# Side-chain replacements in a minibinder against Legionella Lrub_2460

Target, the UPF0125 protein Lrub_2460: MLFVIGPRPCMVNVEIIYMDDAGGVFHKKLTLPSGASVGDAVSQSQLYIQYPETQQLPLGIFSKPVTTATRLREGDRIEVYRPLTIDPKQKRRERAKHAGGRNRQRG

Starting minibinder, 78 residues: SEYKNLSDSQEDRVEEYVRENVDPDATDVVVEGYVETEDGDYFLLRVMYTSADGEIRQGIVPLDKEMFEYIMKDEENQ

Structure prediction before any mutation:
């Protein structure tokens, strides 16, 4: 039987998340064939149509950098990273200054 | 902006979660946004923090509903 070894793609379920600096959120869950890439997911999601600025932004999966060529695995969450425009250490210092620097009792 | 800024106590609880689940050396954790998923009972938080090497990092942290409620509670919720 010449067709016994035909392709049998499994599907993978993934998601894409992007949060802009104005409170906008793009979150999509997608199903793609096994062997699909990050680029395939981005294309299917229409991310670049809805948020054109994301074409120039780095991508990651679970906080690890990836590229559009990266192969997807079941359960992957593709994360679009904004430029870091705020220093978290500085933000916390400003709140401590506003709070008056009072001693806190910890139970 | 479409989300509320978290208090120091709320961000301290996020920091504990990040240290336990993402980077044990994380410090100065802040939340820069969050969303409740449309068809799920979980939340996605965008966090920023300082890692052990002194670099500022960012990430998306998933929280189930119970953990999100724990993080968001405050003195007024007694």
């Amino acid at each position: 039987m010449l067709f016994v070894i035909g392709p049998r793609p499994c599907m993978v379920n993934v998601e894409i998340i992007y949060m802009d600096d104005a409170g906008g959120v793009f979150h999509k869950k997608l199903t793609l064939p096994s062997g699909a890439s990050v680029g395939d997911a981005v294309s299917q999601s229409q991310l670049y149509i809805q948020y054109p600025e994301t074409q120039q932004l780095p991508l990651g999966i679970f906080s690890k950098p990836v590229t559009t060529a990266t192969r997807l695995r079941e359960g992957d969450r593709i994360e679009v990273y904004r430029p870091l425009t705020i220093d978290p250490k500085q933000k916390r210092r400003e709140r401590a200054k506003h709070a008056g620097g009072r001693n806190r009792q910890r139970g | 902006s479409e989300y509320k800024n978290l208090s120091d106590s709320q961000e301290d609880r996020v920091e504990e979660y990040v240290r336990e689940n993402v980077d044990p050396d994380a410090t100065d954790v802040v939340v820069e946004g969050y969303v409740e998923t449309e068809d799920g009972d979980y939340f996605l938080l965008r966090v920023m923090y300082t890692s052990a090497d002194g670099e500022i990092r960012q990430g998306i942290v998933p929280l189930d509903k119970e953990m999100f409620e724990y993080i968001m509670k405050d003195e007024e919720n007694q």

The binder's strands lie against target Ile17, Met19, Val25 and the stretch from Arg77 to Pro88, while its acidic first helix faces target Arg92 and Arg95. Nothing here is measured: all structures and binding effects are computed predictions. Each mutant is compared with the template, the best design so far, from which it is made.

Mutant 1. Asp8Trp/Val35Trp replaces an aspartate salt-bridged to target Arg95 and a valine resting on target Val25. The pair is likely a setback. No reliable bound arrangement emerges, and either the lost charge or the added bulk could be responsible.

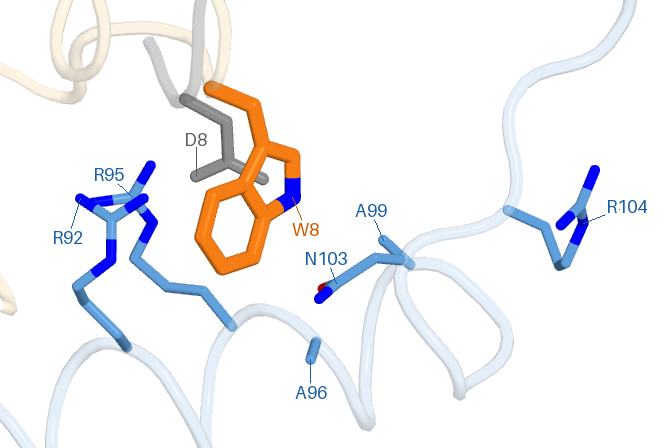
Asp8Trp, with the old side chain in gray, the new one in orange and target residues, including Arg92 and Arg95, in blue. Here and below, any dashes link polar atoms that lie close in one sampled model; a bond that most other predictions lack is treated as absent in the text.

Mutant 2. Met48Tyr alters a second-strand residue lying against target Leu84, Ile86 and Pro88. Carrying it, the binder probably binds about as well as the template. Tyrosine keeps the same partners, suggesting that this nonpolar patch accepts either large side chain. Met48 stays.

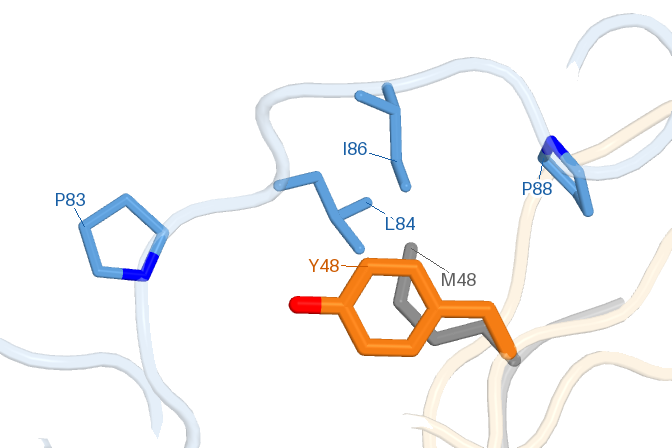
Met48Tyr with target Leu84, Ile86 and Pro88.

Mutant 3. Val29Ala shortens a loop residue whose backbone hydrogen-bonds to target Arg92. Relative to the template, predicted binding is essentially unchanged. The bond persists, as expected of a main-chain contact, and the replacement is not adopted.

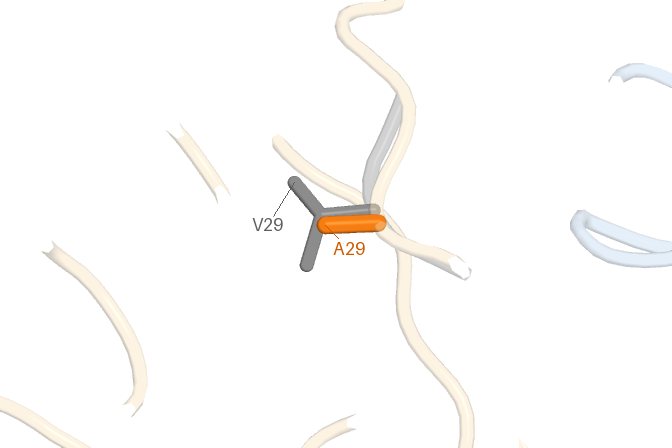
Val29Ala, with no target residue near enough to draw.

Mutant 4. Glu2Ile/Glu32Asn removes two acids: the first grazes target Gly23, and the second touches target Ile86 and pairs with Lys91. The modelled result is an equally good binder, and the template stands. Ile2 finds no lasting partner, while Asn32 hydrogen-bonds to target Thr85, perhaps offsetting the lost salt bridge.

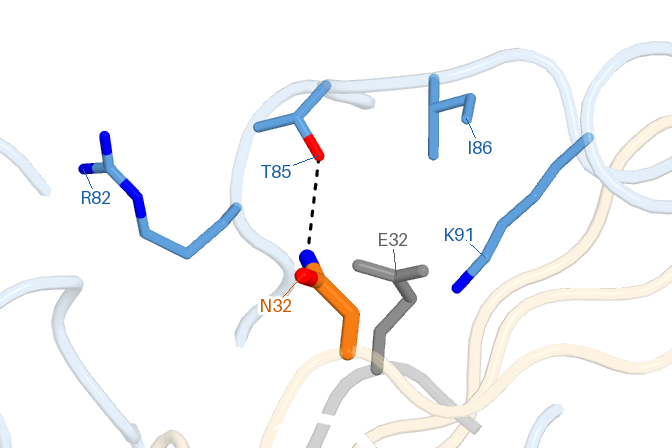
Glu32Asn with target Thr85, Ile86 and Lys91.

Mutant 5. Ile60Met changes a third-strand residue seated on target Ile17, Arg77 and Glu79. In short, binding likely does not change. Methionine trades packing against target Arg77 for Met19 and Tyr81, but its flexibility may cancel the benefit of its reach. Ile60 stays.

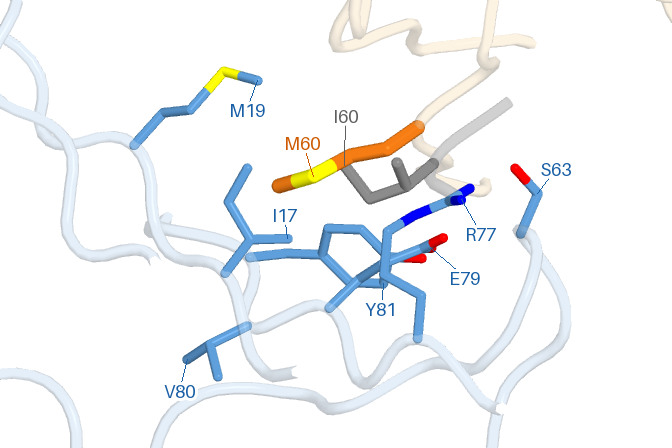
Ile60Met with target Ile17, Met19, Arg77, Glu79 and Tyr81.

Mutant 6. Thr50Ser/Gln58Arg replaces a threonine that skims target Pro88 and Lys89, and a glutamine that lies on target Tyr81 and Leu84 and hydrogen-bonds to the Arg82 backbone. Affinity is estimated to be lower than the template's. The complex cannot be modelled with confidence. Arginine may fit poorly beside target Arg82, though neither replacement is isolated.

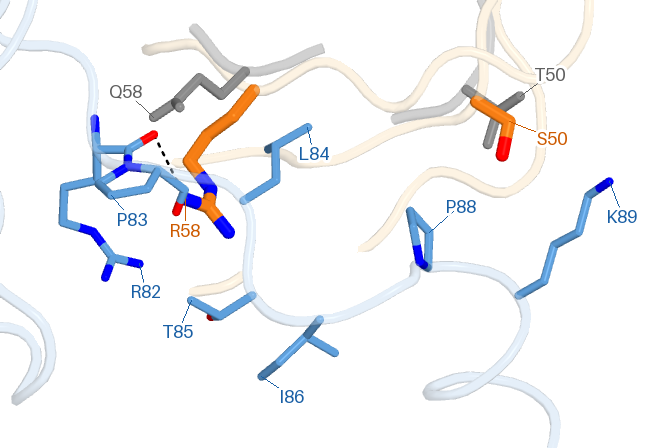
Thr50Ser/Gln58Arg with target Arg82, Leu84, Pro88 and Lys89.

Mutant 7. Glu11Asp/Gly59Leu/Pro62Met changes a glutamate paired with target Arg95, a glycine just reaching target Ser63 and Tyr81, and a proline against target Arg77. The combination is likely an improvement and becomes the template. Asp11 keeps the salt bridge, Leu59 covers target Phe62 and Ser63, and Met62 spans target His27 and Arg77. Added nonpolar contact plausibly helps, but no single replacement can be credited.

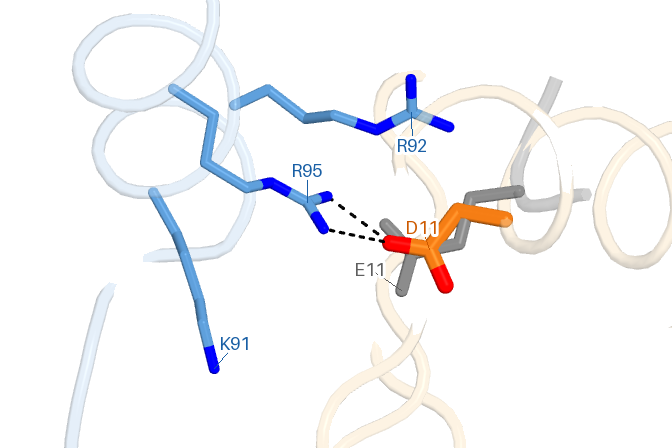
Glu11Asp with target Lys91, Arg92 and Arg95.

Mutant 8. Thr50Ile replaces the threonine at the edge of target Pro88 and Lys89. With it, the binder is probably no different in strength from the template. Isoleucine settles on target Pro88, apparently adding too little to matter here, and is not kept.

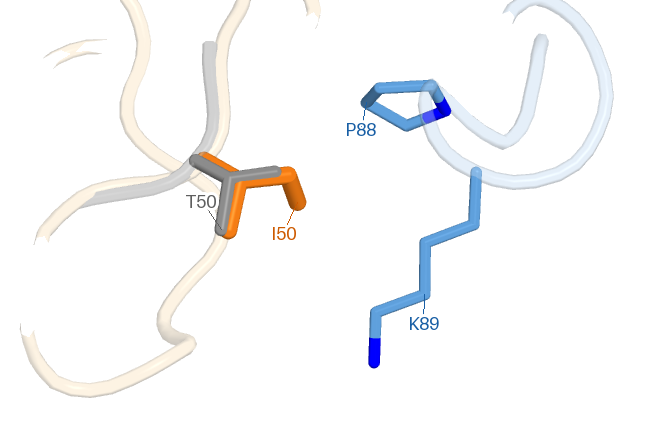
Thr50Ile with target Pro88 and Lys89.

Mutant 9. Tyr49Phe removes the hydroxyl from a ring that touches and hydrogen-bonds to target Ser63. Binding is predicted to improve, and this mutant becomes the template. Phe49 still meets target Ser63, and binder Arg57 gains contact with target Pro65. The hydroxyl's bond may not have repaid the cost of shedding water.

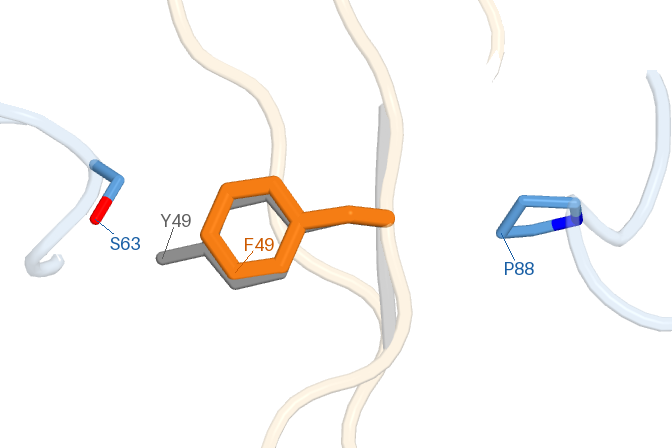
Tyr49Phe with target Ser63 and Pro88.

Mutant 10. Arg57Trp replaces the third-strand arginine now lying against target Pro65. It is expected to leave a much weaker binder. No dependable complex is found; a rigid indole may not fit where the flexible, charged arginine does.

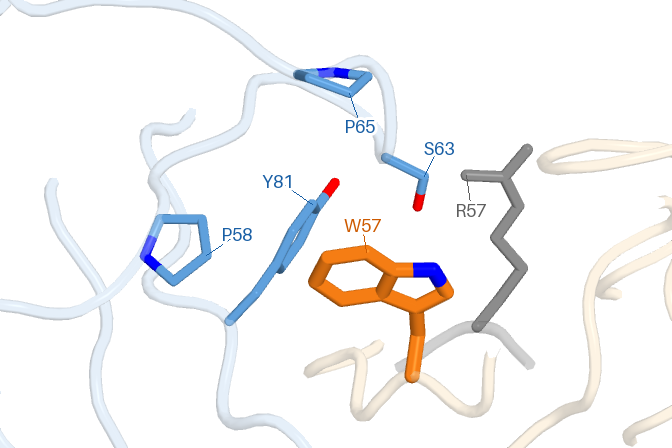
Arg57Trp with target Pro58, Ser63, Pro65 and Tyr81.

Mutant 11. Arg57Ser/Met62Tyr changes the same arginine and a methionine touching target His27. In brief, binding is likely far worse. Again the binder cannot be placed reliably. Losses with both large and small substitutes suggest that Arg57 itself matters, although Tyr62 could be responsible here.

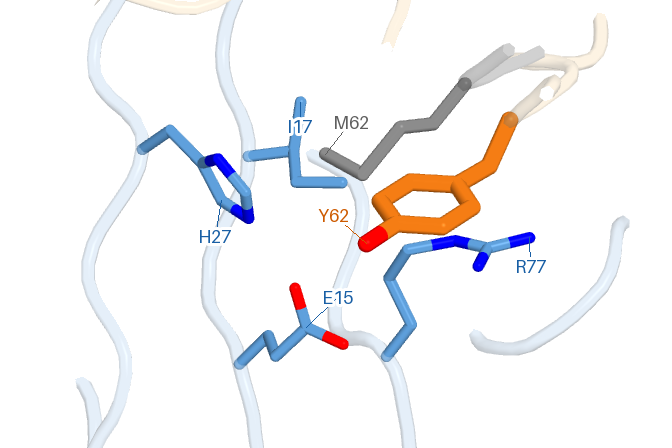
Met62Tyr with target Glu15, Ile17, His27 and Arg77.

Mutant 12. Gln58Leu removes the amide that bonds to the backbone of target Arg82, beside Tyr81 and Leu84. Estimated affinity is far below the template's. Leucine still touches target Tyr81 and Leu84 but cannot make that bond. Together with the arginine mutant, this points to a specific need for glutamine's hydrogen-bonding geometry.

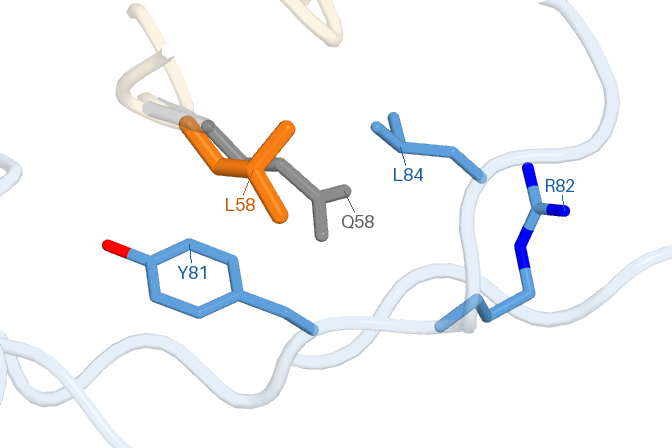
Gln58Leu with target Tyr81, Arg82 and Leu84.

Mutant 13. Thr50Ile recurs, now next to binder Phe49, with the threonine still only brushing target Pro88 and Lys89. It is likely an improvement and is carried forward. Ile50 rests on target Pro88 as before, and binder Tyr42 gains packing and a hydrogen bond with target His27. The local contact does not explain the difference from mutant 8; the benefit may depend on the neighbouring phenylalanine.

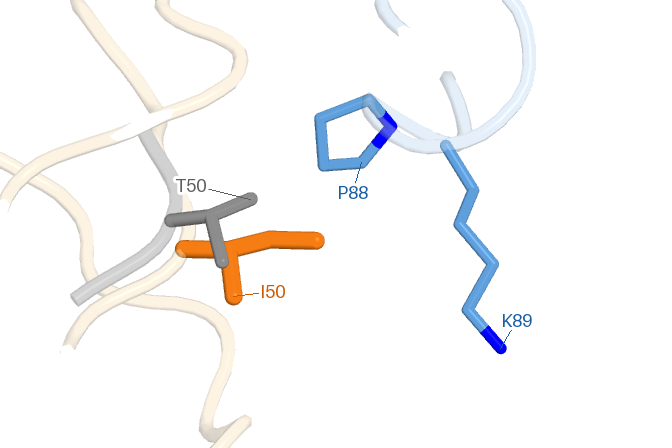
Thr50Ile beside target Pro88 and Lys89.

Mutant 14. Asp11Arg/Val29Arg replaces an aspartate salt-bridged to target Arg95 and a valine that now has no stable partner. Carrying both, the binder is probably much weaker than the template. Arg11 hardly reaches target Arg95, and Arg29 makes no lasting contact. Repulsion from the basic target helix is a plausible cause.

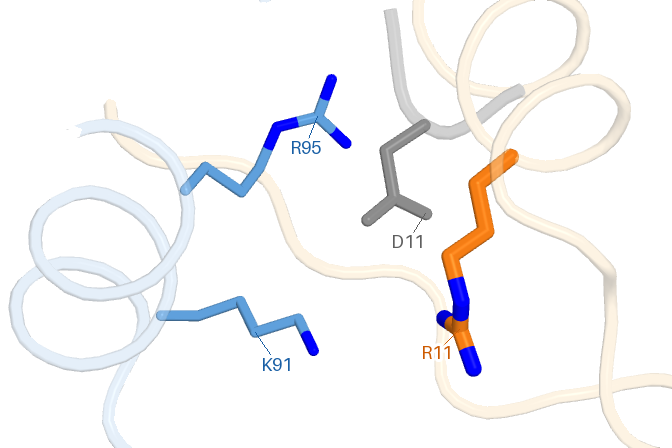
Asp11Arg with target Lys91 and Arg95.

Mutant 15. Leu6Tyr/Val29Ala changes two loop residues without persistent target contacts. Computed binding improves on the template, and both are adopted. Tyr6 lies against target Arg95, while target Arg92 bonds to the binder's Ala29 backbone and pairs with its Asp8 and Asp11. An aromatic ring suits arginine's flat, charged group. Val29Ala alone was neutral, which points to Tyr6, though that comparison used an earlier template.

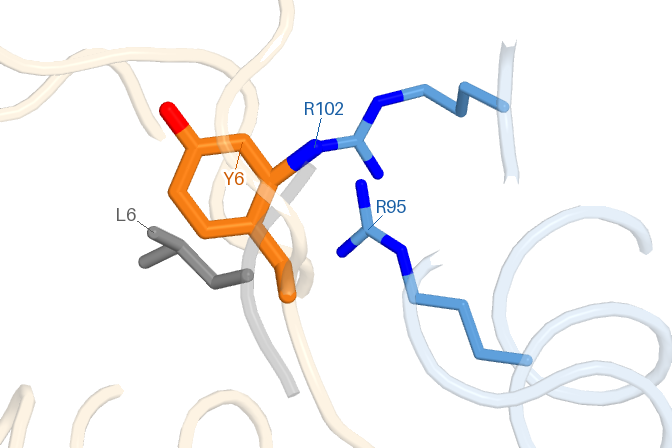
Leu6Tyr with target Arg95 and Arg102.

Mutant 16. Asp11Gln neutralizes a residue that now bridges target Arg92 and Arg95. It is predicted to leave the binder weaker. Glutamine only grazes target Arg95, and binder Tyr6 and Asp8 also lose arginine contacts. Position 11 appears to need a negative charge.

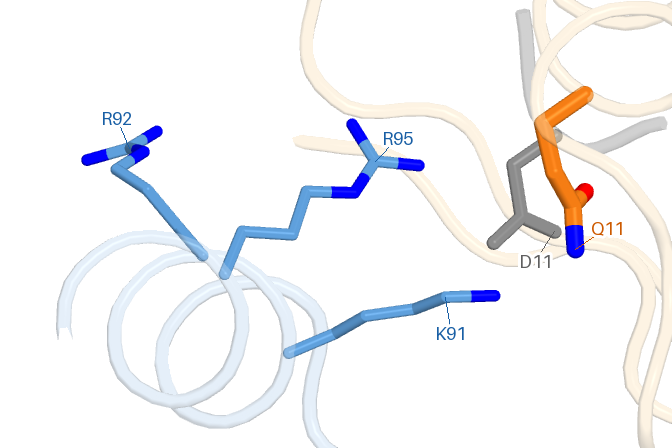
Asp11Gln with target Lys91, Arg92 and Arg95.

Mutant 17. Met62Arg replaces a methionine lying along target Arg77. In short, binding is likely worse. Arg62 forms a salt bridge with target Glu15 but sits close to the positive target Arg77, and that repulsion may outweigh the new pairing.

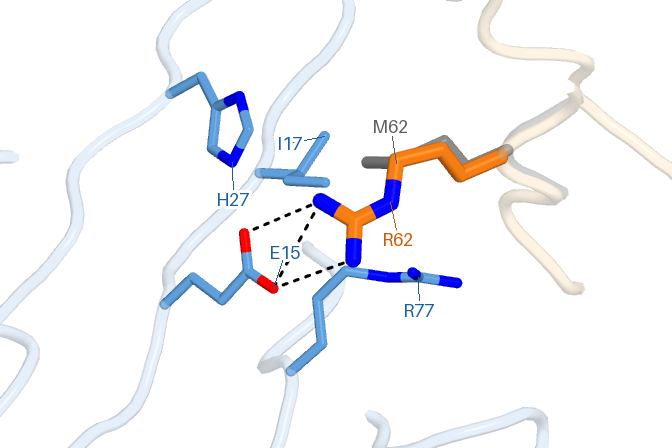
Met62Arg with target Glu15, His27 and Arg77.

Mutant 18. Arg46Phe replaces an arginine that touches target Met19 and Arg82, despite sharing the latter's charge. Affinity is estimated to be far lower than the template's. Phenylalanine keeps both partners, but binder Leu44 and Ile60 lose contact with target Met19. The ring may disturb that cluster, though the contacts do not fully explain so large a drop.

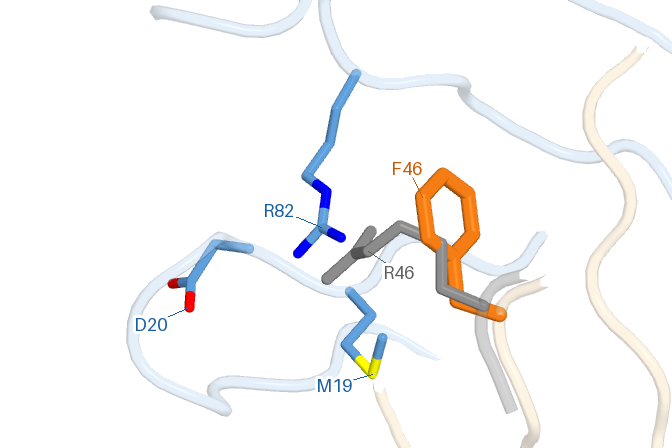
Arg46Phe with target Met19, Asp20 and Arg82.

The best design is mutant 15, which carries Leu6Tyr/Glu11Asp/Val29Ala/Tyr49Phe/Thr50Ile/Gly59Leu/Pro62Met. Its interface is modelled with confidence, and it is predicted to bind far better than the starting design.

Final sequence: SEYKNYSDSQDDRVEEYVRENVDPDATDAVVEGYVETEDGDYFLLRVMFISADGEIRQLIVMLDKEMFEYIMKDEENQ

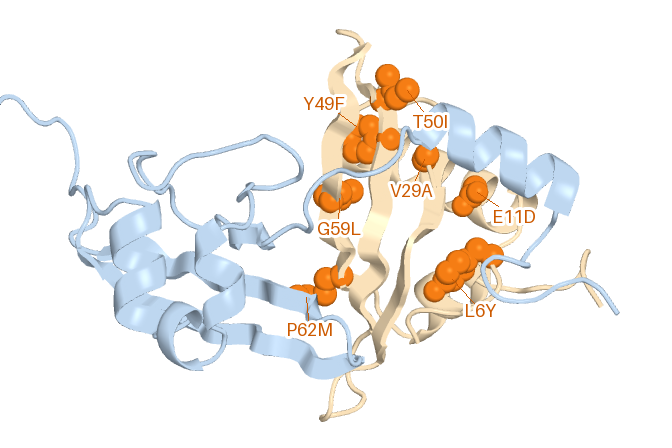
The final complex, with the target in pale blue, the binder in pale orange and the side chains that differ from the start as orange spheres.

Opposite target Arg92 and Arg95, the predictions favor an acidic binder helix, especially a carboxylate at position 11, with tyrosine nearby at 6. On the binder's strands they favor nonpolar side chains: Phe49 at target Ser63 and, alongside it, Ile50 at target Pro88. Binder Leu59 at target Phe62 and Met62 at target Arg77 are supported only as part of a combined change. Binder positions 48 and 60 each tolerate the alternative tried, without gain.

The predictions do not favor hydrophobicity everywhere. They support keeping binder Gln58 for its bond to the target Arg82 backbone, Arg46 at target Met19 and Arg82, and Arg57 at target Pro65. They argue against aromatic rings in place of those two binder arginines, paired tryptophans at 8 and 35, loss of the charge at 11, and a positive charge at 62.